The target is the Protein SirB1 N-terminal domain-containing protein from Pseudomonadota.

Target sequence: MTSALERLNELVRGPDQDLDLAEAALLLATTEYPALDVPAYLAQLDELAARLSERLPHTADLEQRVVSLNEFLFEELGFSGNTDNYYDPRNNFLNEVLDRKLGIPITLCILYMEIGRRVGLELEGVSFPGHFLVKFATDEGDVVLDPFAGGVPLTEEELVDRLEDTYGQHRIDNSALPQLLAAASKRDILVRMLRNLKVIYLHHERFEKALDVINQILLIGPELAEEVRERGELYERLECHRSALLDYQRYLRLEPQAPDLADIRNRIIALEPTAHRLN

Starting minibinder sequence: MSKSQYKFANWSVVDAVWKTPPDGIPQAIKEIVKIIEELEEEGDEENKEIIANLKRLLRYLVYLF

Folding the sequences together gives this model.
Amino acid sequence: MTSALERLNELVRGPDQDLDLAEAALLLATTEYPALDVPAYLAQLDELAARLSERLPHTADLEQRVVSLNEFLFEELGFSGNTDNYYDPRNNFLNEVLDRKLGIPITLCILYMEIGRRVGLELEGVSFPGHFLVKFATDEGDVVLDPFAGGVPLTEEELVDRLEDTYGQHRIDNSALPQLLAAASKRDILVRMLRNLKVIYLHHERFEKALDVINQILLIGPELAEEVRERGELYERLECHRSALLDYQRYLRLEPQAPDLADIRNRIIALEPTAHRLN
Amino acid sequence: MSKSQYKFANWSVVDAVWKTPPDGIPQAIKEIVKIIEELEEEGDEENKEIIANLKRLLRYLVYLF
Repeated sequence: MTSALERLNELVRGPDQDLDLAEAALLLATTEYPALDVPAYLAQLDELAARLSERLPHTADLEQRVVSLNEFLFEELGFSGNTDNYYDPRNNFLNEVLDRKLGIPITLCILYMEIGRRVGLELEGVSFPGHFLVKFATDEGDVVLDPFAGGVPLTEEELVDRLEDTYGQHRIDNSALPQLLAAASKRDILVRMLRNLKVIYLHHERFEKALDVINQILLIGPELAEEVRERGELYERLECHRSALLDYQRYLRLEPQAPDLADIRNRIIALEPTAHRLN
Repeated sequence: MSKSQYKFANWSVVDAVWKTPPDGIPQAIKEIVKIIEELEEEGDEENKEIIANLKRLLRYLVYLF
């Protein structure tokens, strides 16, 4: 149990390019599945990739590999987005995605990237607002794909339409699109997955697990000020007043120009009378 | 109305939107955008901090799931 979290910490401390994203995603699932057989699920990914690789001509170009990957995952194996129960917690755990064939954009993208890389596709994650995507480079520019929609390529016009669907019309400056399509690091992908888990645990009032997740986020990114503030808010809810005070003070040091400074200062003042007694 | 009323514990907003199926987070995003638009149209200097906090919450929500 603790060895799985120690392994995850080891993975995230190394170079980002050496981070095994599938292993990291499975290790994250040990928060909910403490006895998870991570090696067995990694072997399943290798077996799926081997099955696909056997049918790909070694002369297949990138487009042929994408078409074959899409047909294999989404038509033959039947992976799909869980549109009926989008917020089912199981959609965030790669073991459950492999078992149930149902996921959300980010977990289907991880599956897509990990099978794709094993068959010669150099895919990068795209932390797109409202909908995680993947991309690969060609001589003519990047091709953006949506595994949640069956691995279909998206045009610039379709990407703008999706932003408008997310925010409503007239809120999106098209000049921001290149920044929104920048490759996400594997650490960024893990932080986004951990934020999902945090939300799931908080909604189900599993506050100790939510704290464990926030601590993991802050191990990866110690200067993520929003996460420090949220940990302080959670400690305050749990009546751990000294811990809450310390986190609110840390937040103010990280974000001296935050728009909520006055509110946080007021919380610090309210906590000081009780912070010296207990945590 | 006090500026502190727009304090945002991100997870308290997420908890509220989670309880509003089936449109939970997508609907909250659109409602927040509308509130930002209304506050921007008012042009009140007091709204700048509220707008900044709402934009921060909006960014948080659009990068979930």

Every structure here, and every gain, loss or tie, is computed rather than measured.

Trial 1 makes the binder replacements N10→S and V33→E. Loop residue N10 grazes target E226, R229 and E230, and V33 in helix 2 rests on target Y167 and R171. Flag on this pair: a large predicted affinity loss. S10 hydrogen-bonds to target E233 and E33 forms a salt bridge with R171, but binder positions 33 and 58 both leave Y167. The polar gains may not repay that hydrophobic packing.

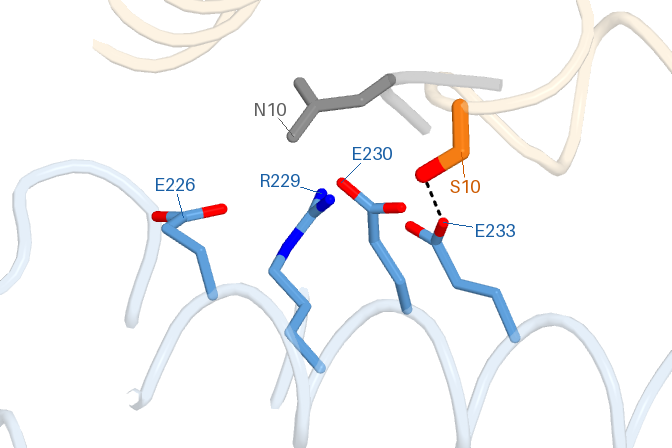
N10→S near target E226, R229, E230 and E233, with the old side chain gray, the new one orange and target residues blue. Each close-up shows one of several predicted models, with close polar atoms joined by dashes; only those that persist from model to model count as bonds in the text.

Trial 2 makes E40→M and A52→L. E40 in helix 2 forms a salt bridge with target R171, and A52 in helix 3 lies against target P259. Predicted affinity after these replacements is about unchanged, so the starting design remains the incumbent. The pose shifts, M40 has no lasting contact, and L52 reaches target D260 as well as P259. Gains at target L202, H203 and Y87 may offset the lost bridge and lost packing on Y167.

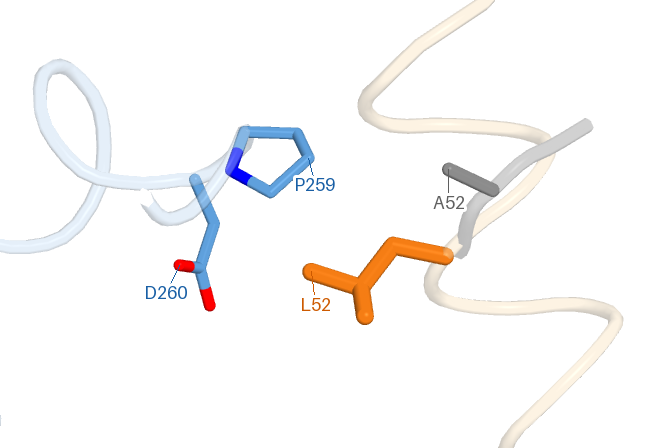
A52→L beside target P259 and D260.

Trial 3 makes I25→L and Y60→F. I25 in helix 2 touches target Y87, while Y60 in helix 3 hydrogen-bonds to target K198 and lies against V199 and E230. In this variant, modelled recognition of the target is poorer than in the incumbent. L25 stays on Y87 and adds a backbone hydrogen bond, but F60 keeps only V199. The missing hydroxyl, and with it the K198 bond, is a plausible cause.

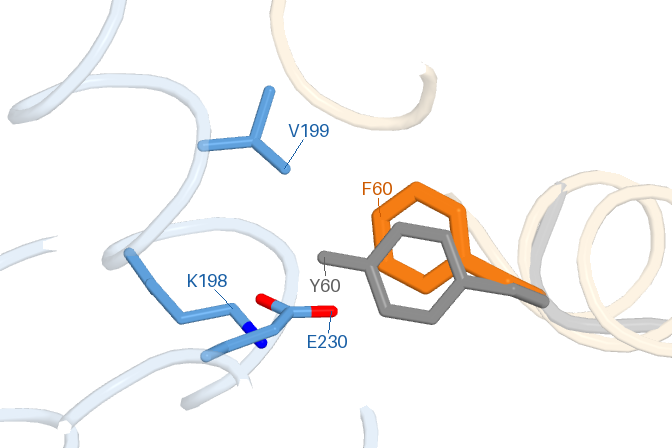
Y60→F with target K198, V199 and E230.

Trial 4 makes A9→G and A52→P. Loop residue A9 brushes target E233, and A52 sits against target P259. Flag on these replacements: a large computed affinity loss. The binder finds no reliable placement, so contacts offer no explanation. Proline may disrupt helix 3, and glycine may loosen the loop.

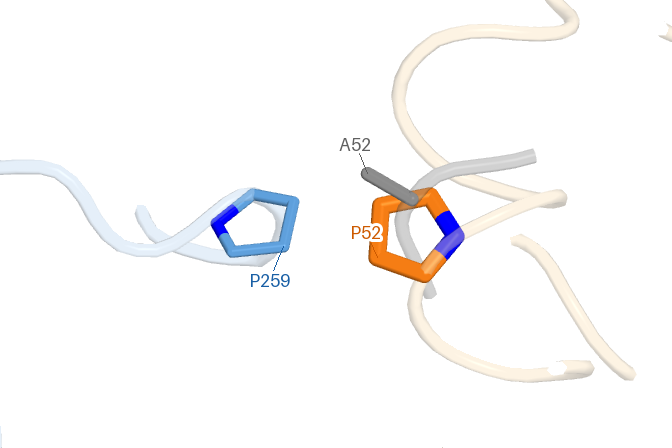
A52→P near target P259, with the variant laid onto the earlier design's pose.

Trial 5 makes Y60→W and Y63→L, both in helix 3. Y60 bonds to target K198, and Y63 nestles against target S127, F128, P129 and R192, with a backbone hydrogen bond to R192. Expected affinity after the pair is sharply reduced. W60 keeps target V199 and E230 but loses the K198 bond, and L63 only skims R192 and R195. Leucine probably fills the site less well than a flat ring, though either replacement could be responsible.

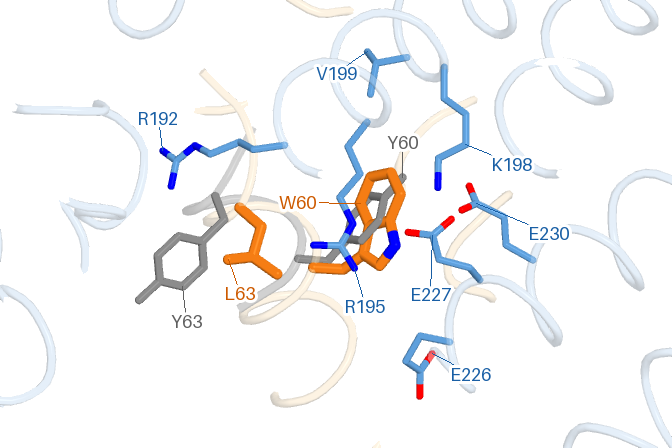
Y60→W and Y63→L among target R192, R195, K198, V199 and E230.

Trial 6 makes V62→Y and F65→P. V62 in helix 3 touches target P129 and Y167 and bonds backbone to backbone with G130. The terminal F65 sits among target Y87, I104, N196, V199 and I200, its backbone bonded to Y86 and N196. Predicted recognition is far poorer than in the incumbent. No trustworthy pose emerges. Proline removes both an aromatic ring and a backbone NH, and tyrosine may be too bulky at position 62.

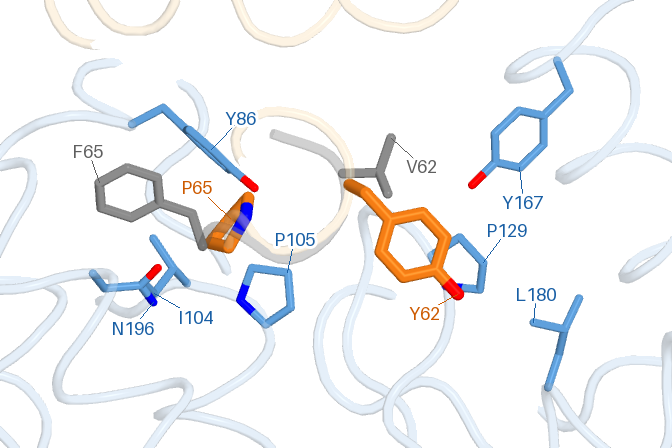
F65→P and V62→Y with target Y86, I104, P129, Y167 and N196.

Trial 7 makes D15→E and K34→E. D15 in helix 1 hydrogen-bonds to target H203, and K34 in helix 2 has no persistent target contact. Flag on the pair: a predicted affinity gain, making this variant the incumbent. E15 lies near the like-charged target E233 and E34 stays free, so their own contacts do not explain the result. The benefit may be indirect, as binder V13, R56 and Y60 gain packing on target E230, P259 and R195, respectively.

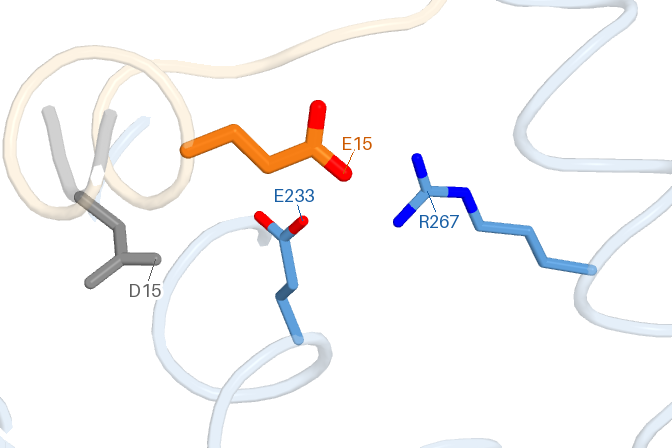
D15→E near target E233 and R267, with the old binder laid onto the new pose.

Trial 8 makes P22→N and Y63→H. P22 in helix 2 rests on target Y87 and H203, and Y63 still occupies the target site formed by S127, F128, P129 and R192. Computed affinity after these replacements is much reduced. The pose moves, leaving N22 only loosely on Y87 and H63 only loosely on target R192 and R195. Losing proline's packing and rigidity could unseat the binder, but the two effects cannot be separated here.

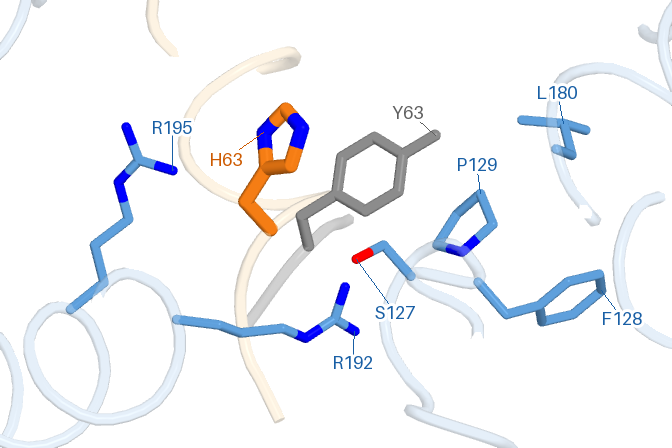
Y63→H with target S127, F128, P129, R192 and R195.

Trial 9 makes E37→K and Y60→F. E37 in helix 2 touches and hydrogen-bonds to target H170, while Y60 lies along target R195, K198 and V199 and bonds to K198. In this variant, modelled recognition falls far below the incumbent's. Its placement is uncertain. The hydroxyl at position 60 is again missing, and the charge reversal at 37 may add repulsion near target R171.

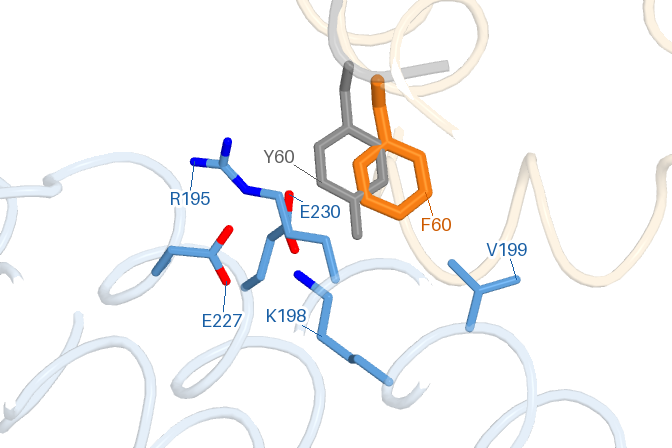
Y60→F with target R195, K198, V199, E227 and E230.

Trial 10 makes R56→T and V62→Q. R56 in helix 3 forms salt bridges with target E226 and D260, hydrogen-bonds to Y251 and touches P259. V62 contacts target P129, G130, T166 and Y167. Flag on this pair: a large expected affinity loss. In a shifted pose, T56 merely grazes target R229, while Q62 keeps the G130 bond and adds one to the T166 backbone but leaves P129. Threonine likely lacks the reach and charge that the acidic patch favors.

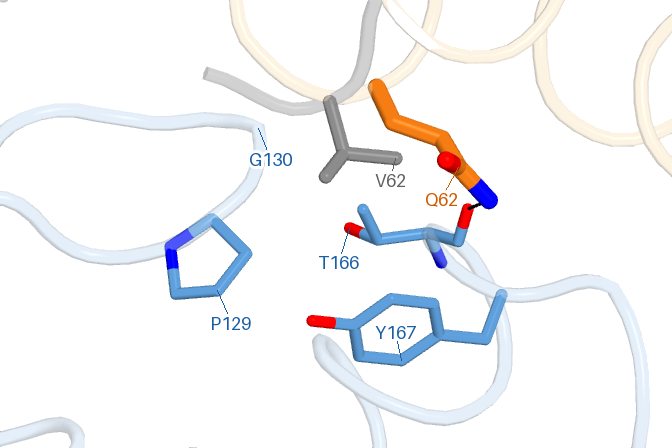
V62→Q among target P129, G130, T166 and Y167.

Trial 11 makes K30→R and L64→F. K30 in helix 2 bonds to the backbone of target D165 and touches G168, and L64 in the tail lies on target R195 and V199. Predicted affinity after the pair drops steeply. R30 preserves lysine's contacts and adds target Y167, while F64 trades R195 for Y87 and N196. The larger ring may displace helix 3, since binder N53 and R56 lose target P259 and Y60 loses R195.

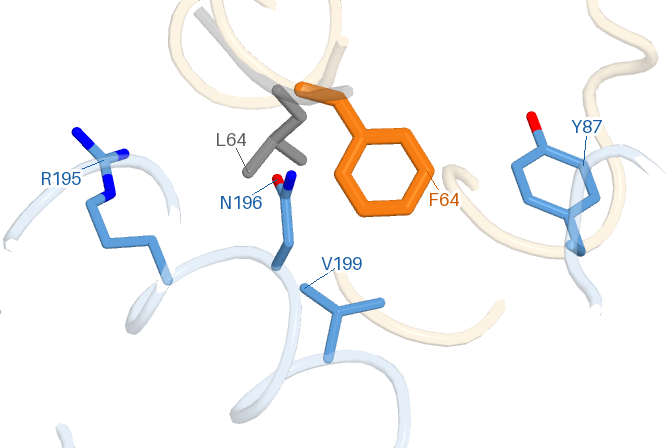
L64→F with target Y87, R195, N196 and V199.

Trial 12 makes S12→M and P26→V. Loop residue S12 hydrogen-bonds to target E233, and P26 in helix 2 has only a glancing contact with target Y87. Computed recognition is poorer than in the incumbent. Neither new side chain holds a contact, the pose changes, and binder V13 and V14 leave target E230. Methionine may suit this charged surface less well than a small polar residue.

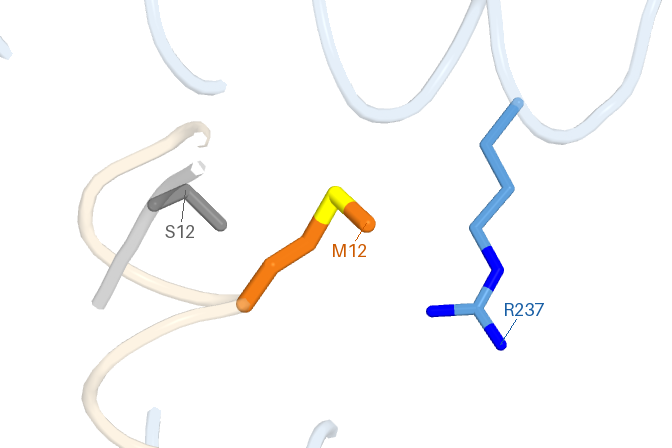
S12→M near target R237, with the old binder laid onto the new pose.

Trial 13 makes V14→S and Y63→H. V14 in helix 1 touches target L202, E230 and E233, and Y63 lies against target S127, F128, P129 and R192. Flag on these replacements: a predicted affinity gain, and the variant becomes the incumbent. S14 contacts target R229 and hydrogen-bonds to E230, while binder W18 gains target L202, L234 and its own bond to E230. H63 keeps P129 and R192 and bonds to the S127 backbone. Serine may make room for the tryptophan. The contrast with trial 8 suggests that histidine's fit depends on the accompanying replacement.

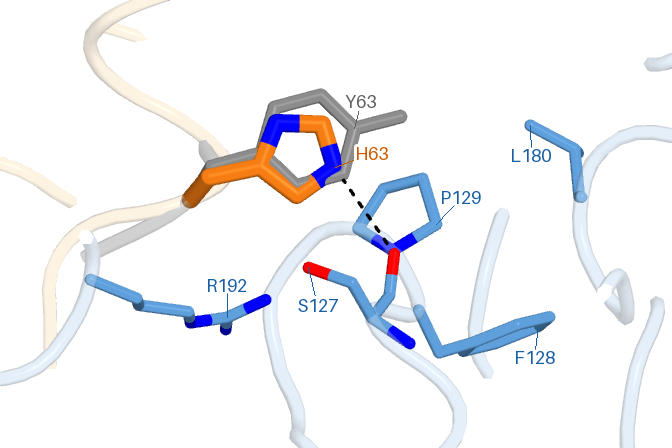
Y63→H with target S127, F128, P129 and R192.

Trial 14 makes S12→E and N53→V. S12 now rests on target R229, and N53 in helix 3 on target P259. Modelled affinity after the pair is reduced. V53 keeps P259, but E12 finds no stable partner, binder S14 loses its bond to target E230, and W18 leaves target F207. An extra negative charge near the target's glutamates may disturb helix 1.

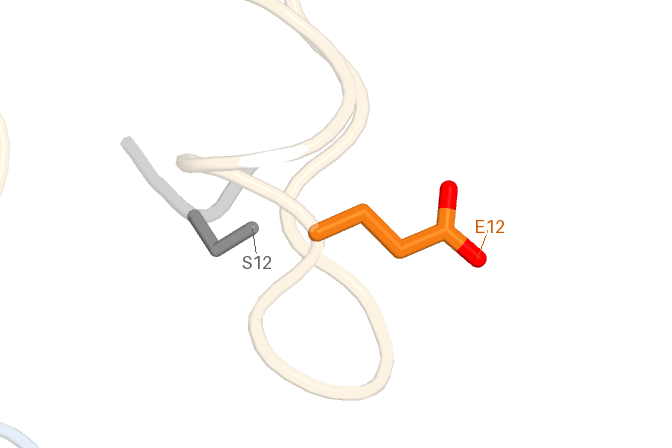
S12→E with the old binder laid onto the new pose, where no target residue is close enough to draw.

Trial 15 makes V33→I and F65→Y. V33 touches target Y167, and F65 sits among target Y87, N196, V199 and I200. In this variant, predicted recognition is far poorer than in the incumbent. I33 stays on Y167, though binder I29 loses it. Y65 keeps its backbone bonds and adds packing on target Y86 but leaves V199 and I200, suggesting that the hydroxyl fits this hydrophobic pocket poorly.

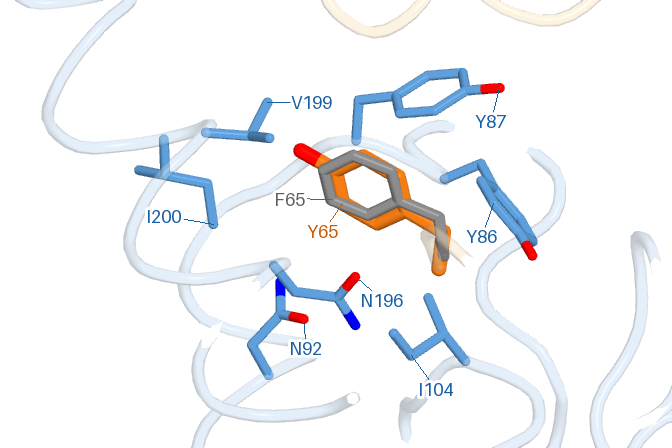
F65→Y among target Y86, Y87, N196, V199 and I200.

The best design is the trial 13 variant, carrying D15→E, K34→E, V14→S and Y63→H. Its interface is confidently modelled, and its predicted binding is far better than the starting design's.

Final sequence: MSKSQYKFANWSVSEAVWKTPPDGIPQAIKEIVEIIEELEEEGDEENKEIIANLKRLLRYLVHLF

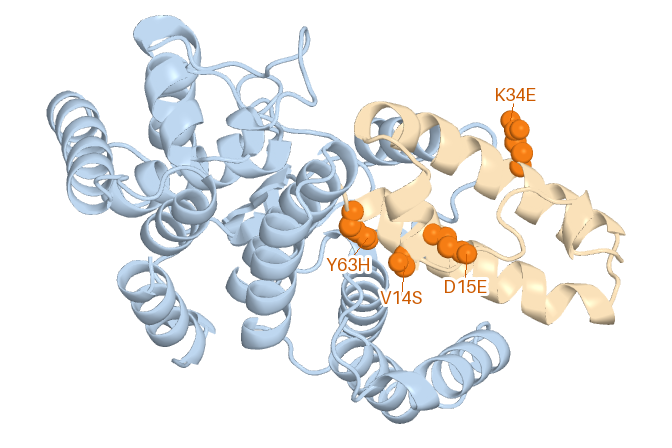
The final complex, with the target pale blue, the binder pale orange and side chains that differ from the start as orange spheres.

Because the replacements come in pairs, single-position preferences are inferences. The predictions favor an interface carried by helix 3 and the tail: a long cation at binder position 56 for target E226 and nearby acids, tyrosine at 60 for K198, and a compact hydrophobe at 62 for P129 and Y167. They also favor histidine or tyrosine at 63 against target P129 and R192, leucine at 64 on R195 and V199, and phenylalanine at 65 against Y87, V199 and I200.

Elsewhere they favor small polar residues at binder positions 12 and 14 by target R229 and E230, tryptophan at 18 on L202, F207 and L234, proline at 22 on Y87, and valine at 33 on Y167. They argue against proline at 52 or 65, extra bulk at 62, 64 or 65, removing the hydroxyl at 60, and trading hydrophobic packing for a surface salt bridge.